# Mutations at the interface of a minibinder and a DUF6894 domain

The target was a DUF6894 domain-containing protein from Alphaproteobacteria, with this sequence: MPRYYFDAYDQSDLTRDEEGIHCDLRSEIQERAIDALPDMARDALPNGPNHDFRIQVRDESDRVVFRATLTLTSEWFEGGPAR

The starting design was a 94-residue minibinder: STERRARKKATVDGDTLTVTVTVDQDGRTATFTAKIPLKDLGLKPGETKRERIRHNGKTILMLRLDLPEDGSPNLTAQAIAINVSDNFALFKVQ

Folding the sequences together gives this model.
């Protein structure tokens, strides 16, 4: 039964998964990785105008097999408050 | 940049789910444990439920819980650790 390791990046802050979980299907990997991104964003934002969150999934050979990224960008246009 | 390593374990002991997260960074270790009575989870046979373990207002662990369709006592619990940097900051090296 294959194990996959879900590493979490908040910008350059990496939390490396040393335990892993068992997944048989691509959909299991995708759903679990993507599901983590909203919670990371909920808990870290707001924090500047741009922010990246990433889940990177590795197999037992340490190869990256899946990656999901959630990106915030924001900008001001004319007409906003001066300060 | 900052790198930390996380291990997580979820075990069922009688009527209680015990979840432990261990985080290592720069030669220091922090461990956090939560105990959840199974009756509070409200799981039904064949149900998959997502639970979140929170610490200091942040979700640190995302659990997926699966109860077998035949109602056997073999709860499967799998976990992903996130947002653990703030929890490590609460542990001071003496």
């Amino acid at each position: 039964m294959p194990r996959y390791y879900f590493d979490a990046y908040d910008q350059s802050d990496l939390t490396r998964d040393e335990e892993g979980i068992h997944c048989d299907l691509r959909s299991e990997i995708q759903e679990r990785a993507i599901d983590a991104l909203p919670d990371m964003a909920r808990d870290a934002l707001p924090n500047g105008p741009n922010h990246d969150f990433r889940i990177q999934v590795r197999d037992e050979s340490d190869r990256v097999v899946f990656r999901a990224t959630l990106t915030l960008t924001s900008e001001w246009f004319e007409g906003g408050p001066a300060r | 940049s900052t790198e930390r390593r996380a291990r997580k374990k979820a075990t069922v002991d009688g009527d209680t789910l015990t979840v432990t997260v261990t985080v290592d960074q720069d030669g220091r270790t922090a461990t956090f444990t939560a105990k959840i009575p199974l009756k509070d989870l409200g799981l039904k046979p064949g149900e998959t439920k997502r639970e979140r373990i929170r610490h200091n207002g942040k979700t640190i662990l995302m659990l997926r819980l699966d109860l077998p369709e035949d109602g056997s006592p073999n709860l499967t619990a799998q976990a992903i650790a996130i947002n653990v940097s703030d929890n490590f900051a609460l542990f001071k090296v003496q």

The site had two main parts. The binder's first strand paired with a target edge strand running through L14, T15 and R16, and continued beside the loop at target E18. Other binder strands and a loop lay against a target helix bearing R32, D35, A36, D39, M40 and D43, with target F6 and I21 nearby.

All structures and binding outcomes described here came from computer prediction, not from measurement. Each variant was built on, and compared with, the best design so far, called the incumbent. Mutations always refer to the binder.

## The strand facing the target helix

The first mutation was T59G. The backbone of T59, in the binder's fifth strand, had hydrogen-bonded to target D43. In the T59G variant, the predicted interaction with the target was weakened, and the starting design was retained. No reliable pose emerged. Glycine can make the same backbone bond, but its flexibility may have loosened the strand presenting it.

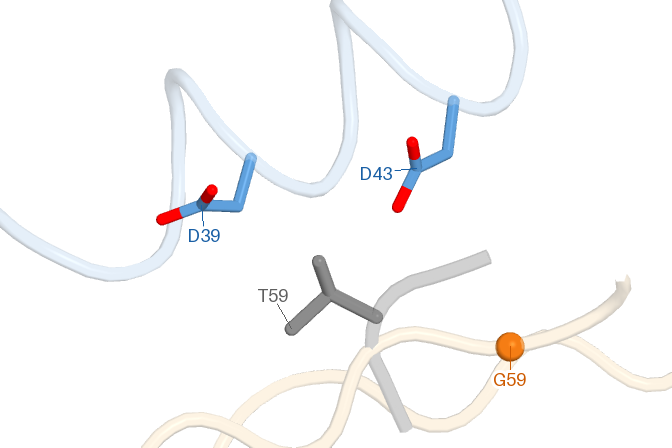
T59G overlaid on the earlier pose near target D39 and D43, with the old side chain in gray, the new one in orange and target residues in blue. Throughout, dashed lines are the polar contacts of just the one model drawn; the description keeps to bonds found in a majority of the models.

R64F altered the same strand, where the arginine had rested against target R32, bringing like charges together. The mutation was predicted to be favorable for binding, and the variant became the incumbent. F64 lay against both target I21 and R32. The aromatic ring probably relieved the repulsion while covering nonpolar surface on the isoleucine and the arginine's hydrocarbon stem.

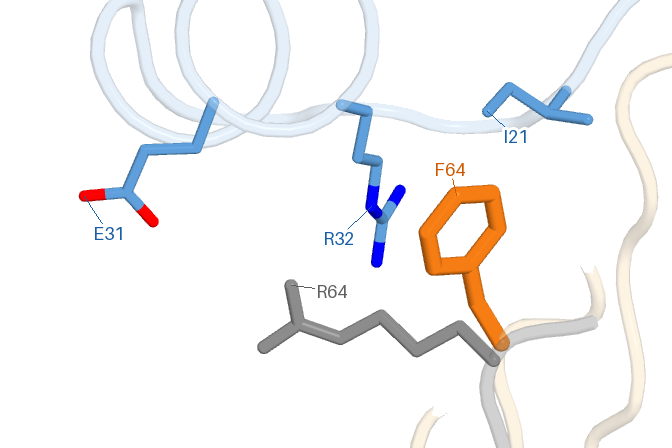
R64F beside target I21, E31 and R32.

## The edge strand and the loop over the helix

The binder was next changed by R7P+R54F+V84I. R7 had touched target E18, R54 had formed a salt bridge with target D43, and V84 had contacted target T15. Severe impairment of binding was predicted, and the mutations were discarded. The complex could not be modelled with confidence. Proline may have distorted the pairing strand, and phenylalanine could not replace the salt bridge, but the individual effects were not separated.

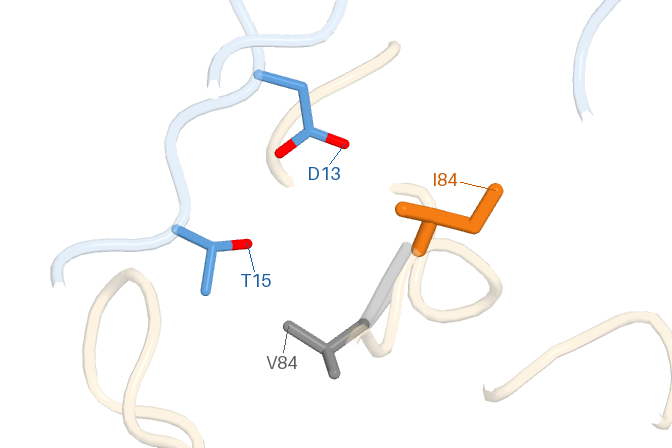
V84I overlaid on the earlier pose near target D13 and T15.

I82M replaced a loop residue that had sat against target M40. In this variant, the modelled interaction was weakened, so I82 stayed. Methionine reached target A36 as well as M40, but binder M62 lost contact with target D35 and D39, and binder D86 came near the like-charged target D13. The longer, more flexible side chain may have disturbed the fit of its neighbors.

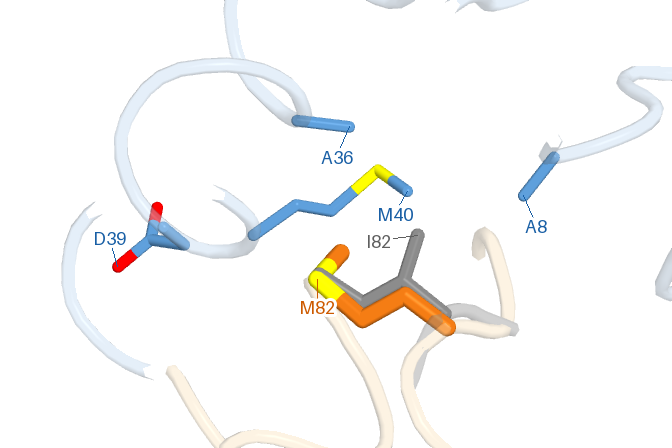
I82M among target A8, A36, D39 and M40.

T59S+A79G trimmed two side chains. T59 had made its backbone bond to target D43, while A79 had only grazed target I21. The pair was computed to be neutral for binding and was not adopted. Both contacts persisted, and binder D66 gained a salt bridge with target R32. Serine apparently supported the strand at position 59 better than glycine had.

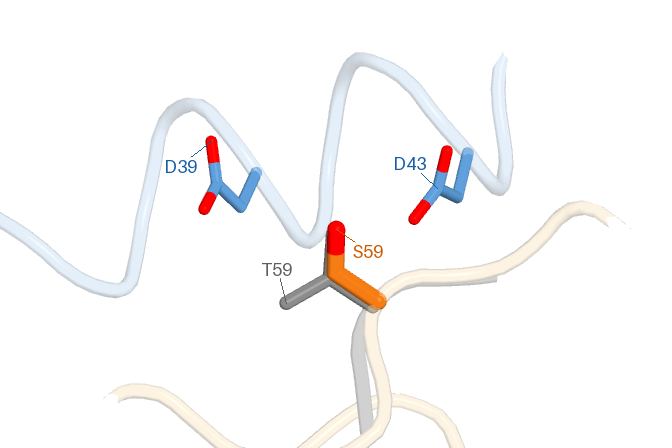
T59S near target D39 and D43.

The binder was then changed by A6K, within the first strand, where the alanine's backbone had hydrogen-bonded to target R16 and E18. The prediction was a large impairment of binding, and A6 was kept. No dependable pose was found. A long, charged side chain probably could not be accommodated where the strands met.

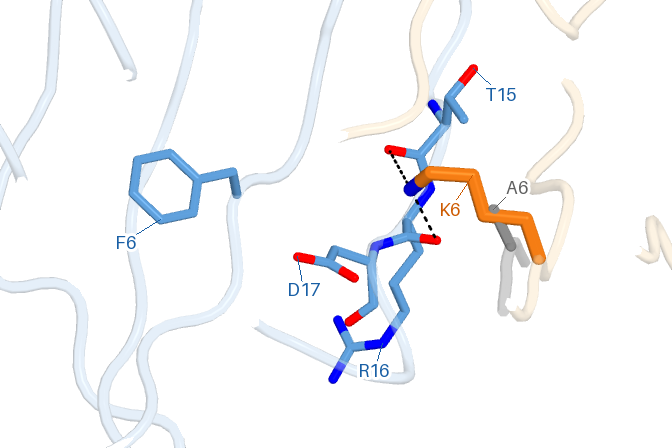
A6K with target F6, T15, R16 and D17.

I82S returned to the isoleucine that contacted target M40. In this variant, the predicted interaction was weakened, leaving the incumbent in place. Serine scarcely reached M40, and the salt bridge from binder R54 to target D43 was among the contacts lost. Together with I82M, this suggested that the position needed nonpolar bulk of about isoleucine's size and shape.

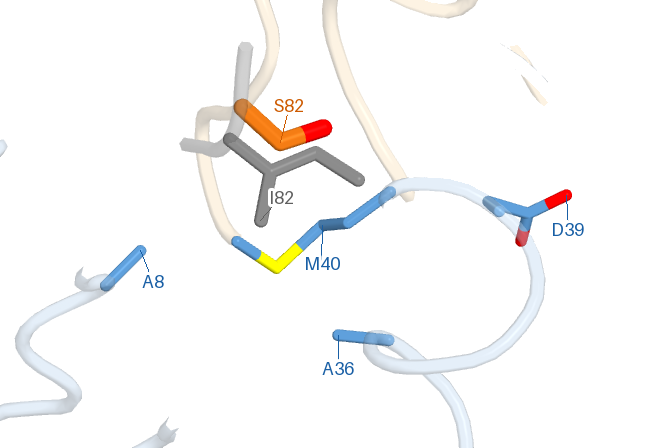
I82S among target A8, A36, D39 and M40.

## Around the acidic helix and the paired strands

In E3P+R50M+Q78R, E3 had contacted target L14, and R50 had formed a salt bridge with target D35. Q78 had touched target I21 and H22 and hydrogen-bonded to the H22 backbone. The combination was predicted to be strongly unfavorable for binding and was dropped.

P3 still touched L14, but neighboring binder T2 lost its backbone pairing with that residue. M50 made no lasting target contact. R78 kept the bond to H22 but placed a positive charge near target R32. Poorer strand pairing, the missing salt bridge and repulsion could each have contributed.

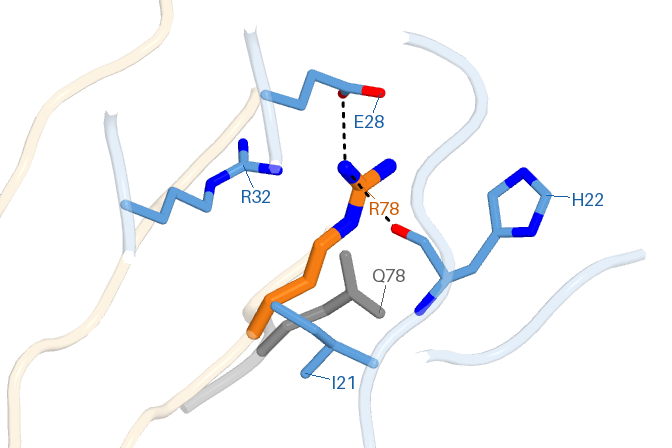
Q78R near target I21, H22, E28 and R32.

The binder was changed by R50Y+A79V, replacing the arginine paired with target D35 and the alanine at the fringe of target I21. Binding was predicted to be greatly impaired, and neither mutation was retained. The variant had no trustworthy pose. Loss of the positive charge at position 50 was a plausible cause, shared with the preceding variant, although crowding by valine could not be excluded.

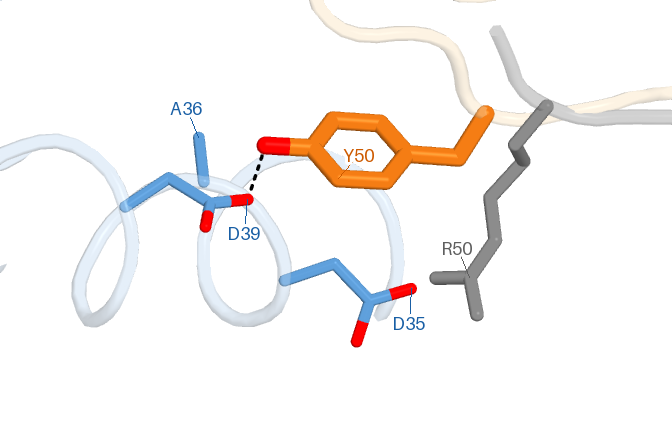
R50Y near target D35, A36 and D39.

T2H lay near the binder's N-terminus, where threonine had made backbone hydrogen bonds with target S12 and L14 and touched target D13. In this variant, the modelled interaction was preserved, and the incumbent stood. H2 had no persistent target contact, while binder E3 gained one with target R16. This end of the strand apparently tolerated some rearrangement.

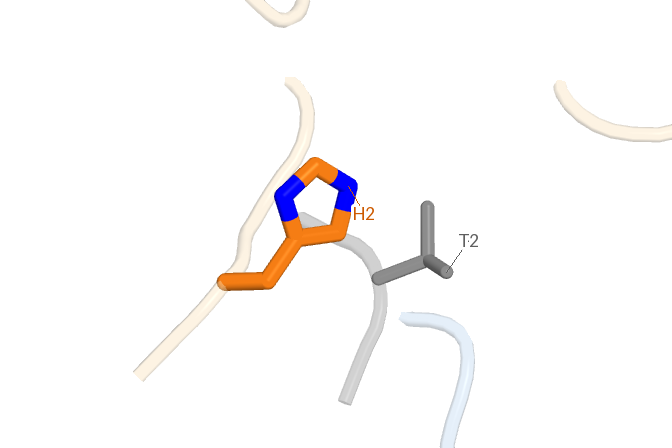
T2H, with the old binder overlaid on the new pose and no target residue close enough to be drawn.

A6N revisited the alanine whose backbone paired with target R16 and E18. The mutation was predicted to be unfavorable for binding and was rejected. Asparagine kept the pairing and added a hydrogen bond to the R16 backbone, but binder R4 lost its contact with target T15, and binder K8 its contact with target E19. As with lysine, a larger, polar side chain seemed to fit less well than alanine.

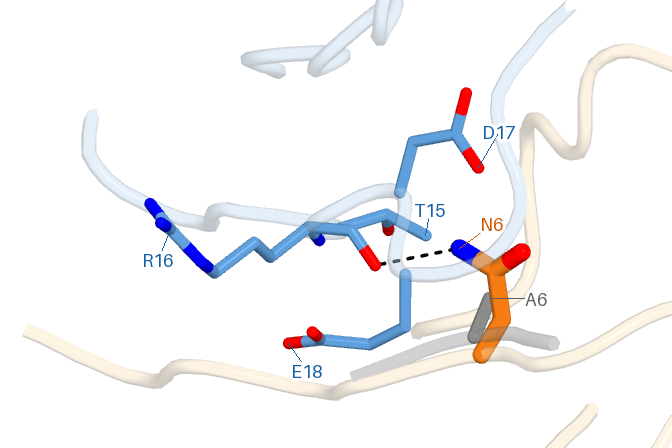
A6N alongside target T15, R16, D17 and E18.

## The binder's loops and sheet near the helix

The binder was changed by G57P, at a loop glycine that had only brushed target D43. A large impairment of binding was computed, so glycine remained. No pose could be assigned with confidence. So marginal a contact hardly explained the result; more likely, the loop needed a backbone conformation that proline could not adopt.

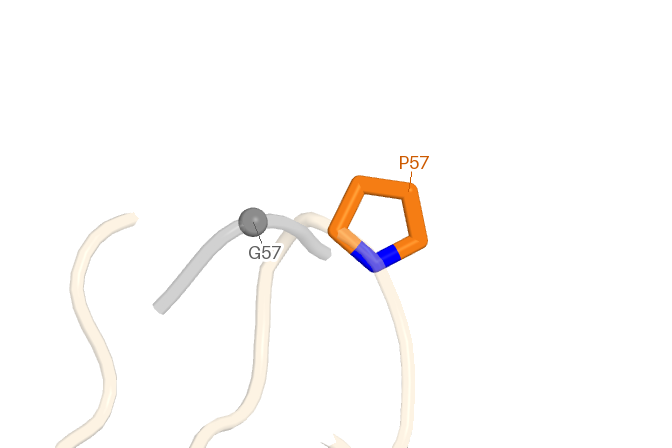
G57P overlaid on the earlier pose, with no target residue close enough to be drawn.

D86R reversed the charge of a loop residue that had made no consistent target contact. In this variant, the predicted interaction was strengthened, and it became the incumbent. R86 formed a salt bridge with target D10 and lay against target A44. Contacts nearby were reorganized: binder K58 replaced R54 as the salt-bridge partner of target D43, and binder T59 shifted from target D43 to D39. A long, positive side chain probably suited this acidic region better than a short, negative one.

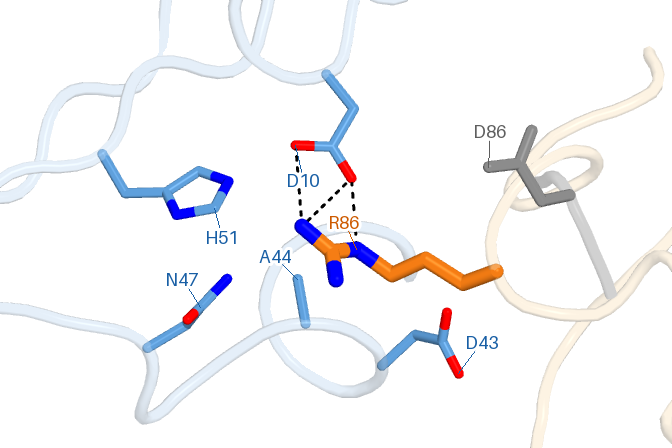
D86R near target D10, D43, A44 and N47, with the old binder overlaid on the new pose.

T59Y+I80V came next. T59 had by then been touching and hydrogen-bonding to target D39, and I80 had nestled against target F6 and I21. The pair was predicted to be unfavorable for binding and was not kept. Y59 touched D39 and made a backbone bond to target D43, but binder K58 lost its salt bridge there. V80 no longer held any target contact. Valine was probably too short for the hydrophobic patch, though the bulky tyrosine may also have mattered.

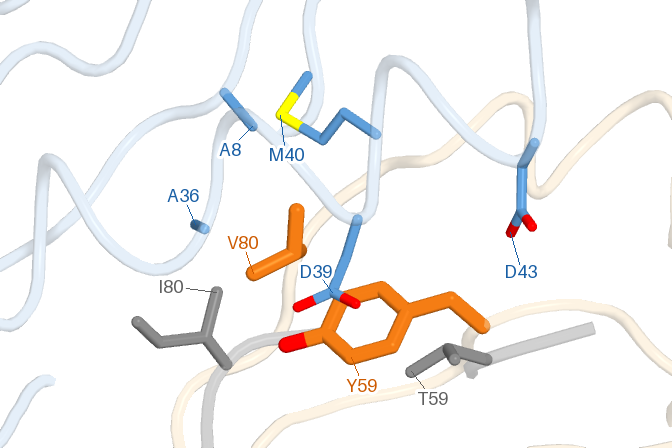
T59Y+I80V near target A8, A36, D39, M40 and D43, with the old binder overlaid on the new pose.

The binder was changed by F64W, enlarging the ring that lay against target I21 and R32. No net effect on binding was predicted, and phenylalanine stayed. Tryptophan contacted the same residues, suggesting that either aromatic ring could cover this surface.

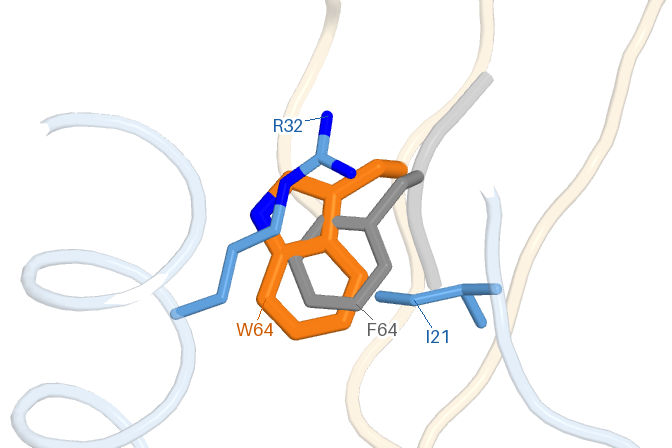
F64W beside target I21 and R32.

## The pairing strand and the helix aspartates

In K8I+Q25E+S72T, K8 had formed a salt bridge with target D17, whereas Q25 and S72 had made no stable target contacts. The modelled interaction was strengthened, and all three mutations entered the incumbent. I8 gave up the salt bridge and rested against target E19. Binder K9 also reached E19, and binder R7 hydrogen-bonded to the backbone of target E18. Isoleucine favors strand geometry and may have steadied this segment, but E25 and T72, though still out of contact, could have acted through the fold.

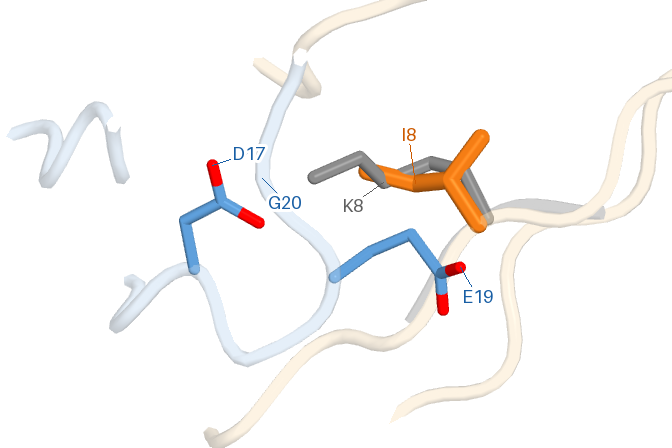
K8I near target D17, E19 and G20.

R4I+F88L paired a strand mutation with a loop mutation. The R4 backbone had bonded to target L14 and R16, while F88 had no regular target contact. The combination was predicted to be favorable for binding and became the incumbent. I4 kept the pairing, L88 remained out of contact, and binder I8 gained a backbone hydrogen bond to target E19. Another strand-favoring residue may have helped extend the pairing, although neither mutation was tested alone.

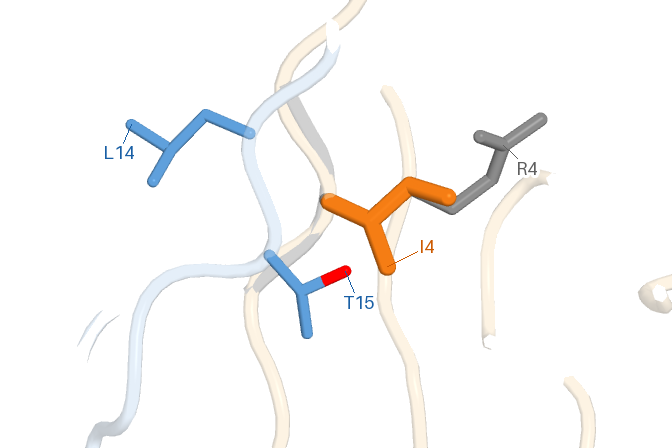
R4I beside target L14 and T15.

The binder was changed by R50K, at the arginine that formed a salt bridge with target D35. Predicted binding was essentially unchanged, and arginine was retained. Lysine made the same salt bridge, suggesting that the positive charge mattered more than which side chain carried it.

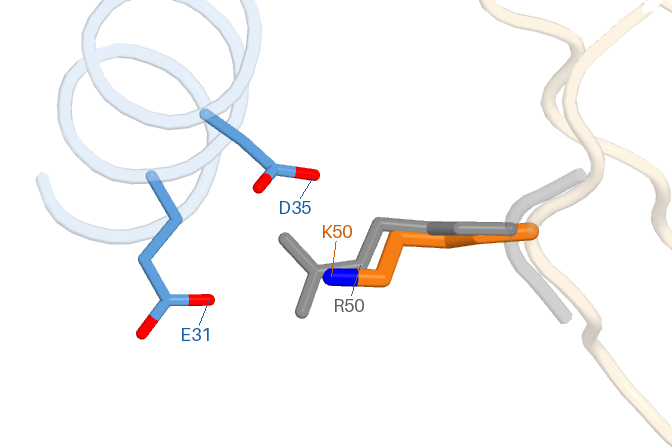
R50K near target E31 and D35.

## The resulting complex

The best design carried R4I+K8I+Q25E+R64F+S72T+D86R+F88L. It had a confidently modelled interface and was predicted to bind far better than the starting design.

Its sequence was: STEIRARIKATVDGDTLTVTVTVDEDGRTATFTAKIPLKDLGLKPGETKRERIRHNGKTILMLFLDLPEDGTPNLTAQAIAINVSRNLALFKVQ

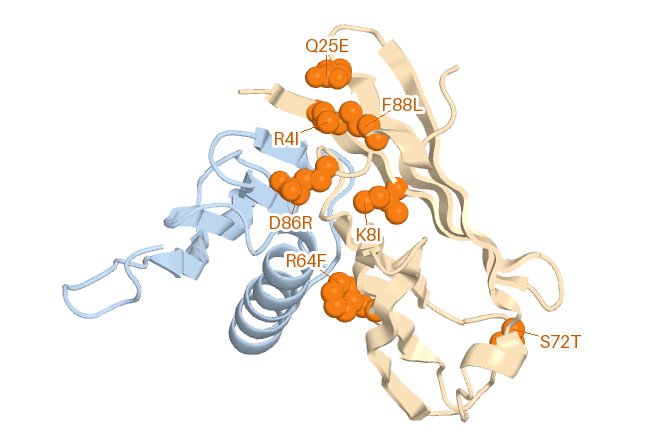
The whole final complex, with the target in pale blue, the binder in pale orange and side chains that differ from the start as orange spheres.

## What the target wanted from a binder

The predictions favored a regular first strand whose backbone, notably at binder positions 4, 6 and 8, bonded along the target from L14 to E19. Alanine suited position 6 better than lysine or asparagine. Isoleucines at 4 and 8 appeared in improved variants, though only alongside other mutations.

Against the target's acidic residues, the predictions favored positive side chains: arginine or lysine at binder position 50 for target D35, and arginine at 86 for target D10. Binder R52 and K58 supplied further salt bridges to target D39 and D43. Beside target I21 and R32, an aromatic residue at binder position 64 was preferred to arginine. Isoleucine at 80 covered target F6 and I21, and isoleucine at 82 suited target M40 better than methionine or serine.

The predictions argued against glycine at binder position 59 and proline at 57. With less certainty, because the mutations came in groups, they also discouraged proline in the pairing strand, an uncharged residue at 50, a positive charge at 78 and a shorter side chain at 80.